# Reading a minibinder interface on dUTP diphosphatase

An aspartate on a strand of dUTP diphosphatase from Candidatus Woesebacteria hydrogen-bonds to the backbone at the start of a helix in an 80-residue minibinder. That contact, like every structure and binding effect here, is a model's prediction, untested by any assay.

Target sequence: MERKERRPVLKFLKLHKDAILPAYVYEDDAAFGLSSIESFQLKPREVRAVPTGLAAEIPAGWFVSFRGRGSVSSLGVDVLAGVIDAGYRGEWKVVLANVGRKPYKVQKGERIAQGILQPAPQAKIIRVDKLSETKRGGKGFGSTGRK

Starting binder: GAEEIRALLTEAEREEIRAARGHSVSAAVMILAEKYRDDPERAELGRLAEEIRRAAAAGNLSPQAQELLKEILDFVRELQ

Predicted starting complex, target first:
Amino acid sequence: MERKERRPVLKFLKLHKDAILPAYVYEDDAAFGLSSIESFQLKPREVRAVPTGLAAEIPAGWFVSFRGRGSVSSLGVDVLAGVIDAGYRGEWKVVLANVGRKPYKVQKGERIAQGILQPAPQAKIIRVDKLSETKRGGKGFGSTGRK
Amino acid sequence: GAEEIRALLTEAEREEIRAARGHSVSAAVMILAEKYRDDPERAELGRLAEEIRRAAAAGNLSPQAQELLKEILDFVRELQ
């Protein structure tokens, strides 16, 4: 069965000539790669916001979270997981933190993180004076209800 | 600093952060944000931890949030 017409579209704008358009490498990948537009060295204890040279239009009802890549994580470098809301139009920057004991060298164009596009349903939040009752409110025995 | 962060966490939480290789700093930020939020005397630290969580993709952190992040980084390194 083909998943046409319901596949969300993630639009990218290149803000820099060296920006690399993200891609899923394999058909079943959950994440697309994010690449640095800079060459640098990240020393131990350093934190750096690395520009990707990209901005994006995330479809309404979705968000992107950043995740580390295994090859980068094995070097002791963490990616701070960010949440990019659908309304954000600024440049995507990947914040790296070197938790390790050795410098991490990044070459321009290197994949330093990955992004995952995820649904973001937003609840209607209301205040109530009490919650509905269940068979087990706080004492007693099991019920089929769960809070 | 790092010593105060360590003391605030349970051993189970410290183990969770230790086990979150590649995400240790993020795990620490998330756990600490919850801890700070539950303590009225640490509400400002909670706001800063939440700032760190939200600004990671934009890369814009206030000087105070940067300082907290450095303390968390030091804690995570000591935990290794």
């Amino acid at each position: 069965m083909e998943r046409k017409e319901r596949r969300p579209v993630l639009k990218f704008l290149k803000l820099h000539k060296d920006a690399i358009l993200p891609a899923y490498v394999y058909e079943d990948d959950a994440a697309f790669g994010l690449s640095s537009i800079e060459s640098f060295q990240l020393k131990p204890r350093e934190v750096r916001a690395v520009p990707t040279g990209l901005a994006a239009e995330i479809p309404a009802g979705w968000f992107v979270s950043f995740r580390g890549r295994g090859s980068v994580s094995s070097l002791g470098v963490d990616v701070l997981a960010g949440v990019i809301d659908a309304g954000y139009r600024g440049e995507w920057k990947v914040v790296l933190a070197n938790v390790g004991r050795k410098p991490y060298k990044v070459q321009k164009g290197e994949r330093i993180a990955q992004g995952i596009l995820q649904p973001a349903p937003q609840a209607k939040i209301i205040r109530v004076d009490k919650l509905s009752e269940t068979k087990r409110g706080g004492k007693g025995f099991g019920s089929t209800g769960r809070k | 600093g790092a010593e105060e962060i360590r003391a605030l966490l349970t051993e189970a939480e410290r183990e969770e952060i230790r086990a979150a290789r590649g995400h240790s700093v993020s795990a620490a930020v998330m756990i600490l944000a919850e801890k700070y939020r539950d303590d009225p005397e640490r509400a400002e630290l909670g706001r800063l931890a939440e700032e760190i969580r939200r600004a990671a993709a934009a890369g814009n952190l206030s000087p105070q949030a940067q300082e907290l992040l450095k303390e968390i980084l030091d804690f995570v390194r000591e935990l290794q």

The aspartate is target Asp78, and its partners are binder Ser24 and Val25 in helix 3. The binder's helix 4 and the following loop meet target Phe66, Leu80, Ile84, Tyr88 and Lys93, while helix 5 lies across target Arg45, Val47 and Val99.

Each trial mutates the reference, the best binder so far, and is compared with it.

## Trial 1: Q66L and L73V

In binder helix 5, Gln66 has no steady partner, while Leu73 rests against target Arg45, Ala97 and Val99. With both mutations the modelled interaction gets stronger, and this variant becomes the reference. Binder Leu66 reaches target Val47, Val73 keeps target Arg45, and binder Asn60 gains a hydrogen bond to target Lys93. The new nonpolar contact may help, but neither mutation is tested alone.

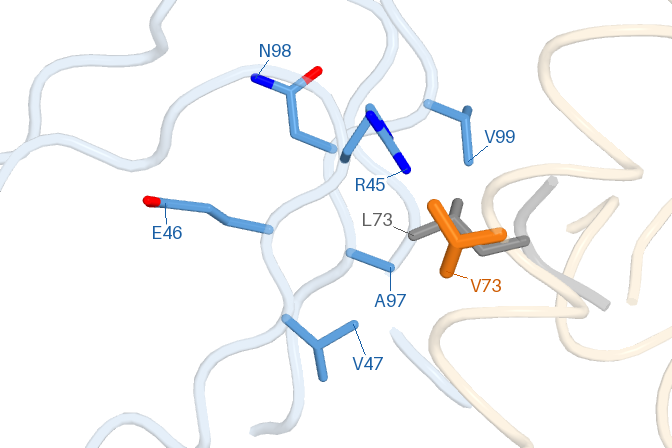
L73V, with the old side chain gray, the new one orange and target residues, including Arg45, Ala97 and Val99, blue. Each close-up shows one of several predicted models, with close polar atoms joined by dashes; the description keeps to bonds found in a majority of the models.

## Trial 2: L69F and D74S

On the same helix, Leu69 touches target Val47 and Leu80, and Asp74 forms a salt bridge with target Arg45. The variant is predicted to bind far worse. It has no reliable placement, so crowding by the ring and loss of the charge pair are only possible explanations.

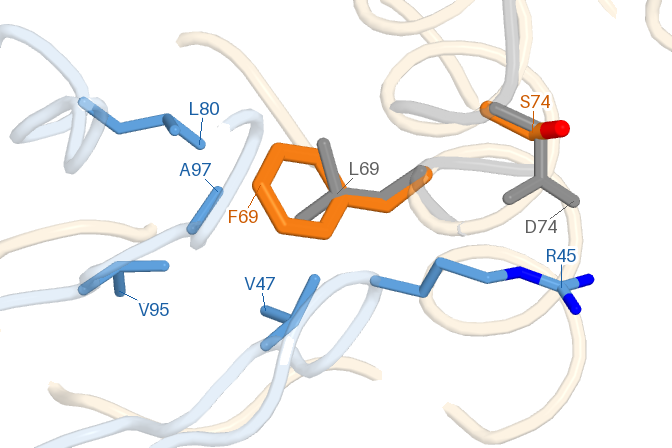
L69F and D74S, overlaid on the earlier design's pose, near target Arg45, Val47 and Leu80.

## Trial 3: A56V

Binder Ala56, in helix 4, sits against target Leu80 and Gly82. Predicted binding stays about level, and alanine is kept. Valine touches the same residues, suggesting that its extra carbons fit but add little.

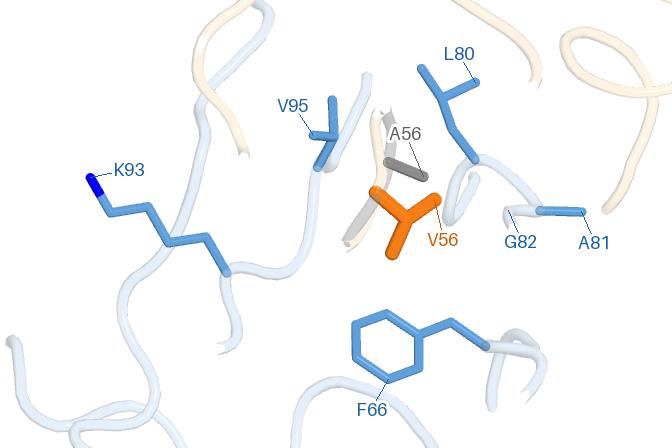
A56V beside target Leu80, Ala81 and Gly82.

## Trial 4: L69D

Aspartate replaces the binder leucine that covers target Val47 and Leu80. The modelled interaction gets much weaker, with no dependable bound arrangement. Burying a charge against nonpolar side chains probably strips away water without offering a compensating partner.

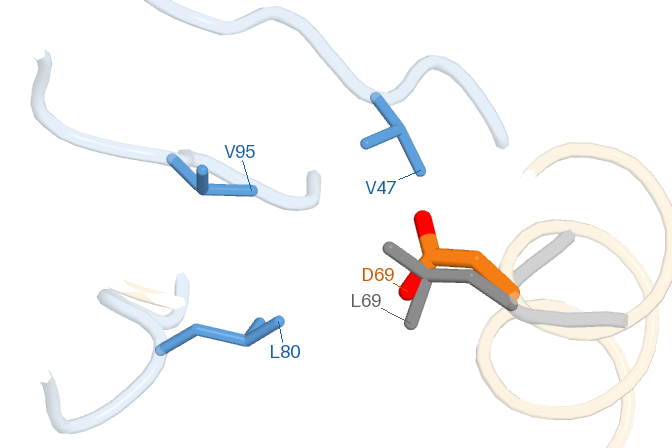
L69D, superimposed on the earlier design's pose, with target Val47, Leu80 and Val95.

## Trial 5: S26I

In binder helix 3, Ser26 hydrogen-bonds to the backbone of target Ala81. With isoleucine the design is predicted to bind far worse, and its position becomes uncertain. Isoleucine lacks the hydroxyl and may also be too bulky so close to the target's main chain.

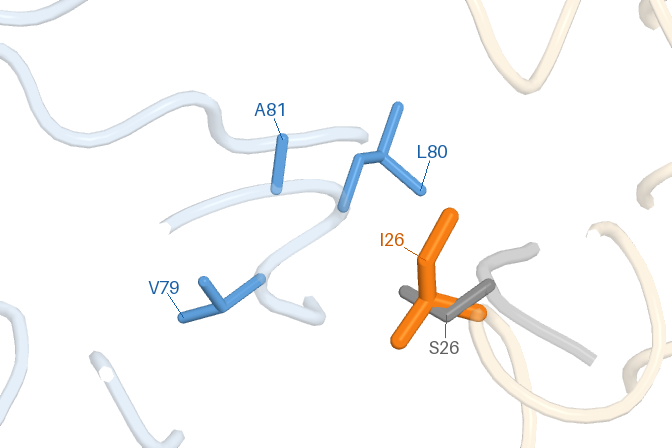
S26I next to target Val79, Leu80 and Ala81.

## Trial 6: D74E

This mutation lengthens the binder acid paired with target Arg45. The modelled interaction is essentially unchanged, so the reference stands. Glutamate keeps the salt bridge, suggesting that either length can serve, while binder Asn60 loses its hydrogen bond to target Lys93.

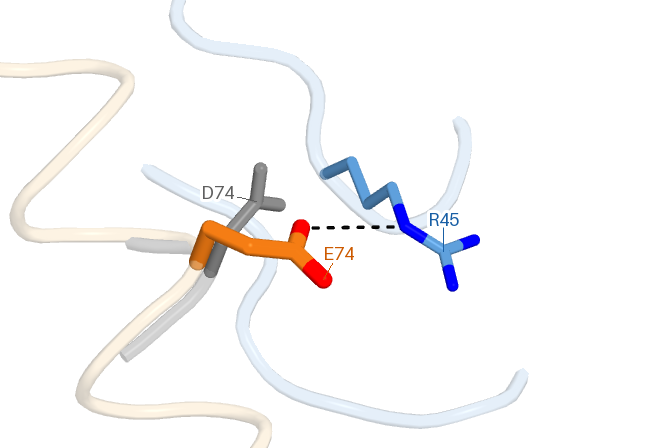
D74E with target Arg45.

## Trial 7: A58T

Binder Ala58, in the loop after helix 4, leans on target Tyr88. The threonine variant is predicted to bind far better and becomes the reference. Thr58 has the same partner, and the bond from binder Asn60 to target Lys93 disappears, so the contacts do not explain the gain. A closer fit against the ring is one possibility.

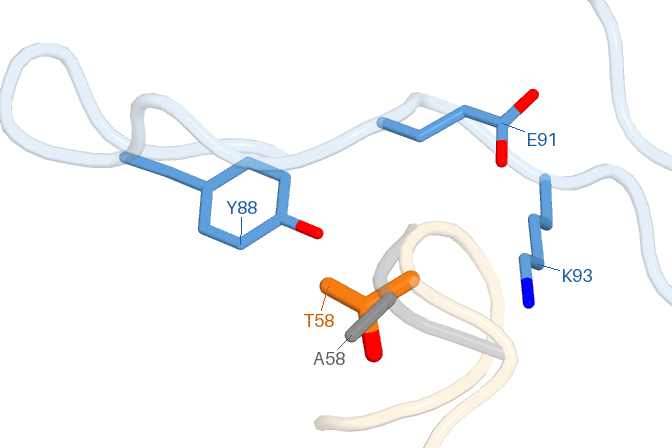
A58T among target Tyr88, Glu91 and Lys93.

## Trial 8: A57G and D74E

Binder loop residue Ala57 nestles against target Phe66, Gly82 and Ile84 and shares a backbone hydrogen bond with target Lys93. Binder Asp74 pairs with target Arg45. Together the mutations leave predicted binding about the same, and neither is kept.

Gly57 retains the hydrogen bond but loses the packing, and binder Val25 and Leu69 lose contact with target Leu80. Glu74 both pairs with and lies against target Arg45, which might offset those losses.

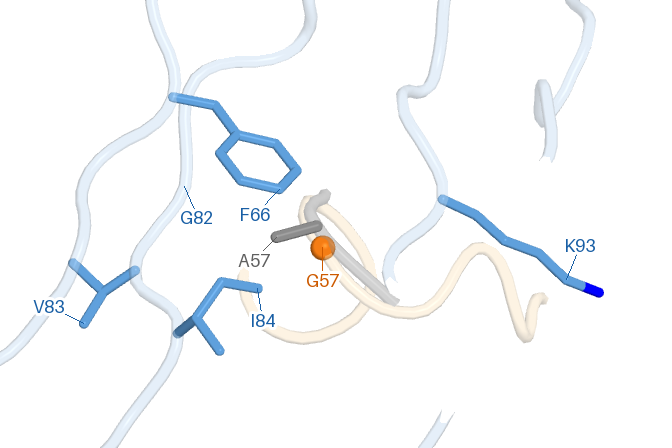
A57G near target Phe66, Gly82, Ile84 and Lys93.

## Trial 9: G22R

Gly22, in the binder loop before helix 3, only grazes target Ser73, Val77, Asp78 and Val79. Arginine makes the modelled interaction much weaker, and no convincing complex emerges. The loop may need glycine's small size or its unusual backbone freedom.

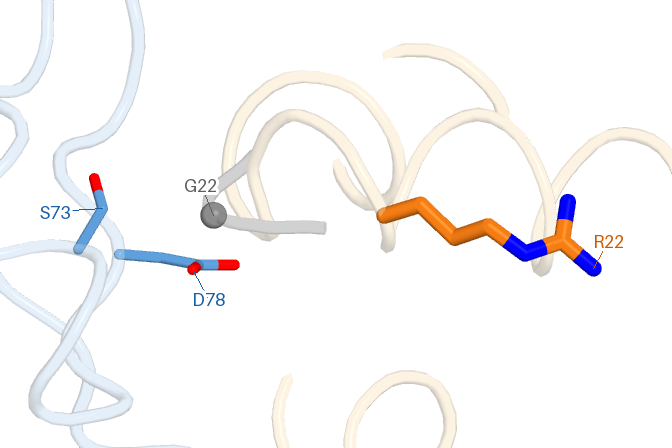
G22R, laid over the earlier design's pose, beside target Ser73 and Asp78.

## Trial 10: A56Q and T58P

Binder Ala56 contacts target Leu80, and binder Thr58 contacts target Tyr88. The double mutant is predicted to bind far worse and cannot be placed reliably. Glutamine could be too long or polar for its surroundings, or proline could distort the loop; this trial cannot separate them.

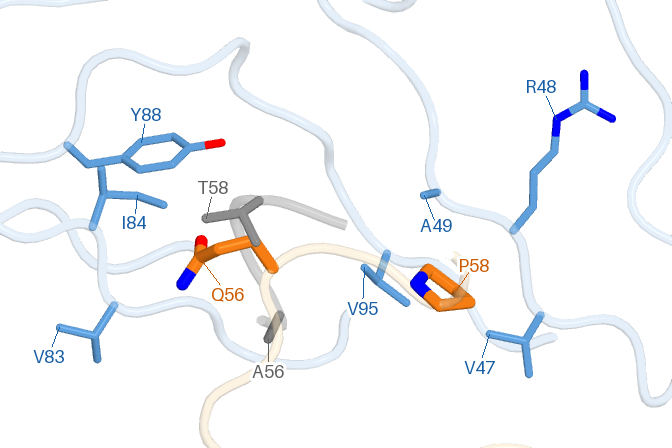
A56Q and T58P with target residues including Val47, Ile84, Tyr88 and Val95.

## Trial 11: V73S

Val73 in binder helix 5 rests on target Arg45. With serine, the modelled interaction gets far weaker. The new side chain merely brushes target Val47, Ala97 and Val99, although binder Gly22 gains a backbone hydrogen bond to target Asp78. The position probably needs the nonpolar bulk that leucine and valine both supply.

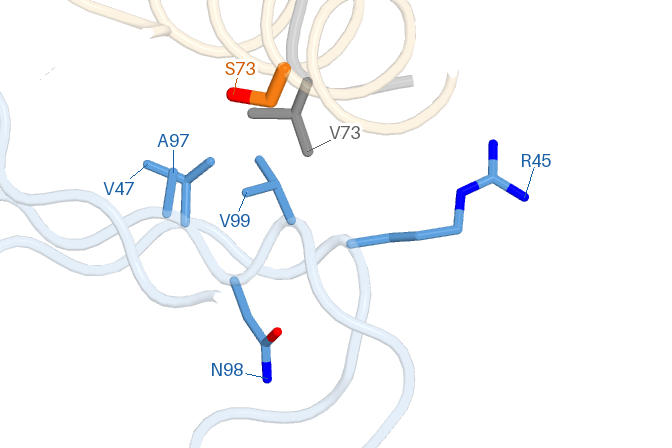
V73S near target Arg45, Val47, Ala97 and Val99.

## Trial 12: A55S

Ala55 in binder helix 4 makes only glancing contact with target Val95. Predicted binding hardly moves, and the reference is retained. Serine is equally peripheral, which probably explains the tolerance.

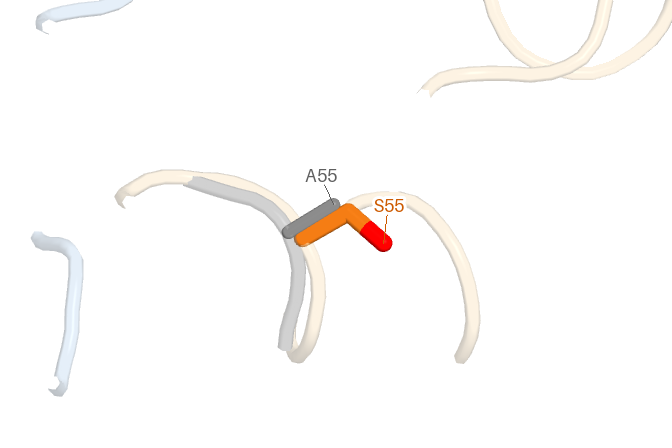
A55S, with no target residue close enough to be drawn.

## Trial 13: H23L and T58Y

Binder loop residue His23 lightly touches target Gly68, Asp78 and Val79, while binder Thr58 meets target Tyr88. This pair is predicted to bind much worse. Leu23 makes only faint contacts, Tyr58 still meets target Tyr88, and binder Gly22 gains a backbone hydrogen bond to target Asp78. These contacts give no clear cause, and neither mutation can be singled out.

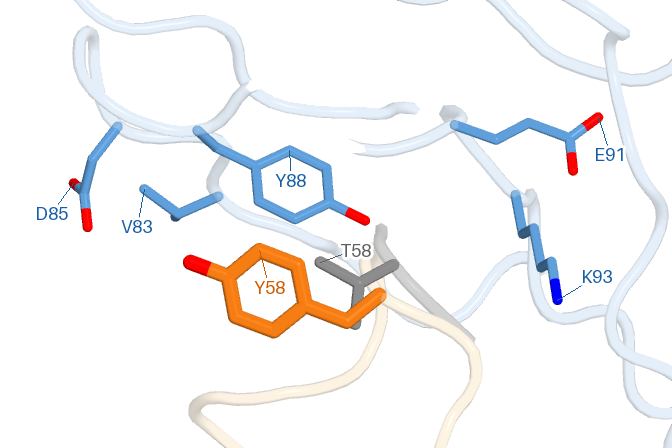
T58Y among target Val83, Asp85, Tyr88, Glu91 and Lys93.

## Trial 14: H23S

Binder His23, skimming target Gly68, Asp78 and Val79, now changes alone. The modelled interaction gets stronger, and H23S joins the reference. Serine sits against target Asp78 and hydrogen-bonds to it. Its short side chain probably places a donor where histidine's ring does not, and where leucine has none to offer.

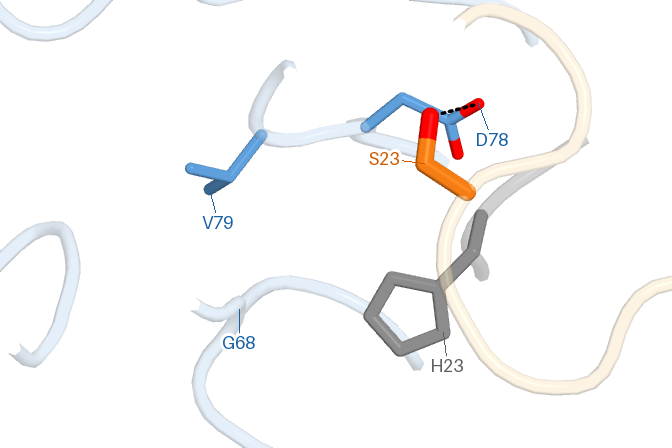
H23S beside target Gly68, Asp78 and Val79.

## Trial 15: K70I

Lys70 in binder helix 5 scarcely reaches target Val47. The isoleucine variant is predicted to bind worse. Both Ile70 and binder Asp74 gain packing against target Arg45, so the contacts do not account for the decline. Added contact need not improve a design.

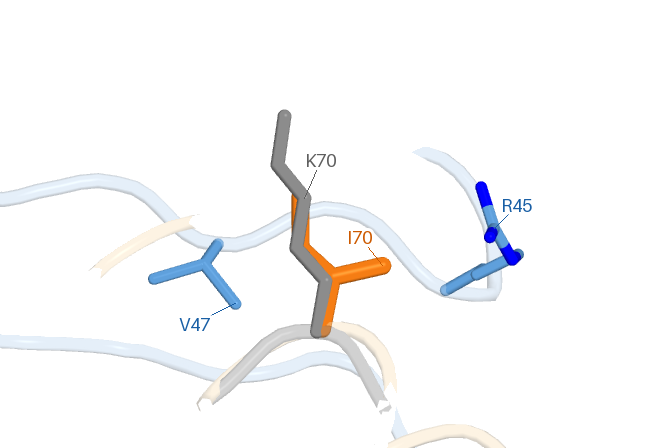
K70I with target Arg45 and Val47.

## Trial 16: L69Q

Glutamine takes the place of binder Leu69 against target Val47 and Leu80. The modelled interaction becomes far weaker, leaving no trustworthy pose. Because a neutral amide fares poorly, as aspartate does, polarity itself seems unwelcome on this patch.

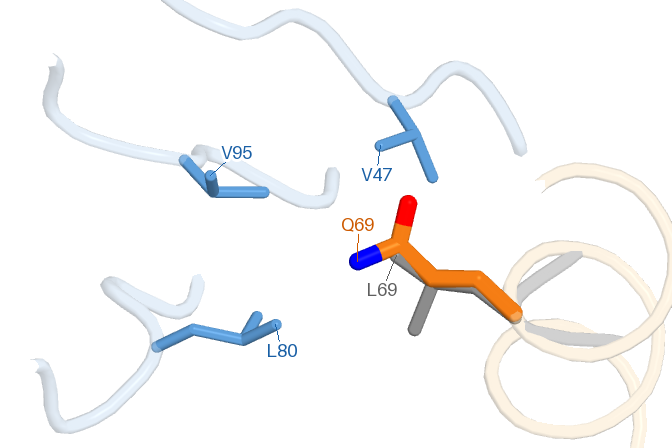
L69Q, overlaid on the earlier design's pose, near target Val47, Leu80 and Val95.

## Trial 17: L66F

Binder Leu66 lies against target Val47. With phenylalanine there, the design is predicted to bind far worse. The ring keeps that contact, and binder Ala57 gains one with target Val83. No lost contact explains the drop, though the rigid ring may fit less comfortably than leucine.

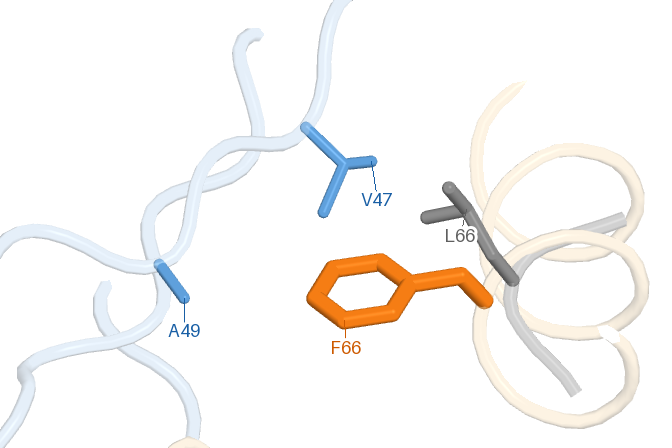
L66F next to target Val47 and Ala49.

## Trial 18: L69F

Binder Leu69, on target Val47 and Leu80, becomes phenylalanine with no accompanying mutation. The modelled interaction gets weaker. The ring keeps both partners and adds target Val95, but binder Ser23 loses its hydrogen bond to target Asp78, Val25 leaves target Leu80, and Ala57 leaves target Gly82. Binder Ser23 and Ser26 now bond to the backbone of target Val79.

The larger side chain appears to shift the binder. The steeper fall in trial 2 hints that D74S carries its own cost, although the references differ.

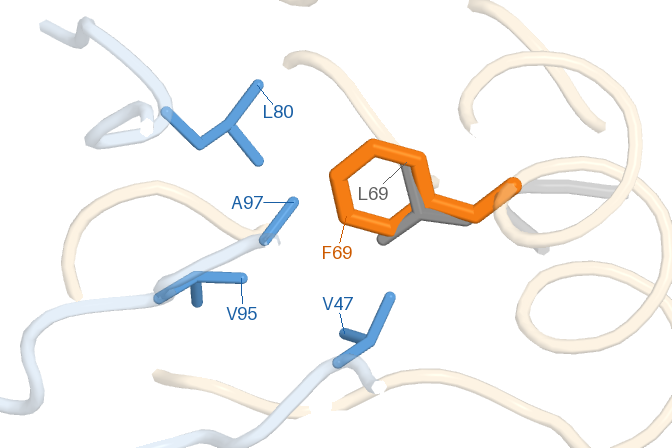
L69F among target Val47, Leu80, Val95 and Ala97.

## Trial 19: G59M

Binder loop residue Gly59 is in marginal contact with target Ala49, Lys93 and Val95. The mutant is predicted to bind much worse. Methionine finds no consistent partner, so the loop may be giving up a glycine-dependent shape for nothing in return.

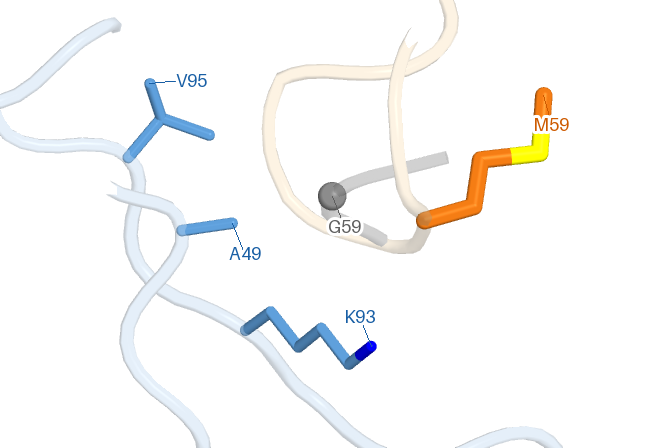
G59M near target Ala49, Lys93 and Val95.

## The resulting design: H23S, A58T, Q66L and L73V

The reference from trial 14 ranks highest in this series and is predicted to bind far better than the start, with a confidently modelled interface.

Final binder: GAEEIRALLTEAEREEIRAARGSSVSAAVMILAEKYRDDPERAELGRLAEEIRRAAATGNLSPQALELLKEIVDFVRELQ

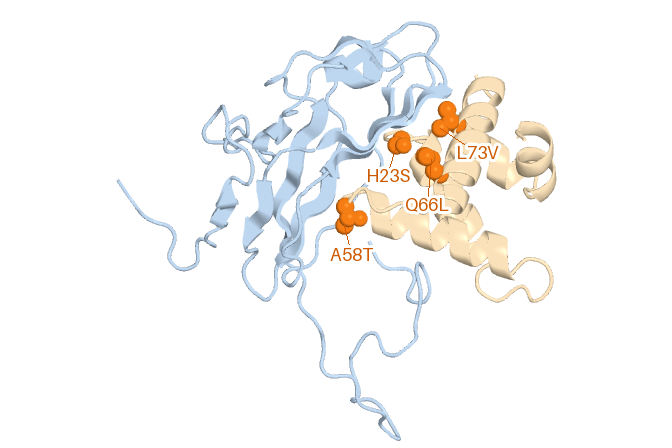
The whole final complex, with the target pale blue, the binder pale orange and side chains that differ from the start as orange spheres.

## What this target wants from a binder

Around target Asp78 and the nearby main chain, the predictions favor small hydrogen-bonding residues. Binder Ser23 and the backbone of Ser24 and Val25 engage the aspartate, while binder Ser26 bonds to target Ala81.

Over target Val47 and Leu80, they favor aliphatic side chains, notably binder Leu66 and Leu69, with alanine or valine at 56. At target Tyr88, binder Thr58 is strongly preferred to alanine, and neighboring Ala57 supplies a backbone bond to target Lys93. Target Arg45 suits a nonpolar residue such as binder Val73 and either acid at 74. Binder Val76 and Arg77 cover target Val99 but are never varied.

In the binder, the predictions argue against polar residues at 69, serine at 73, phenylalanine at 66 or 69, isoleucine at 26 or 70, and long side chains in place of the loop glycines at 22 and 59.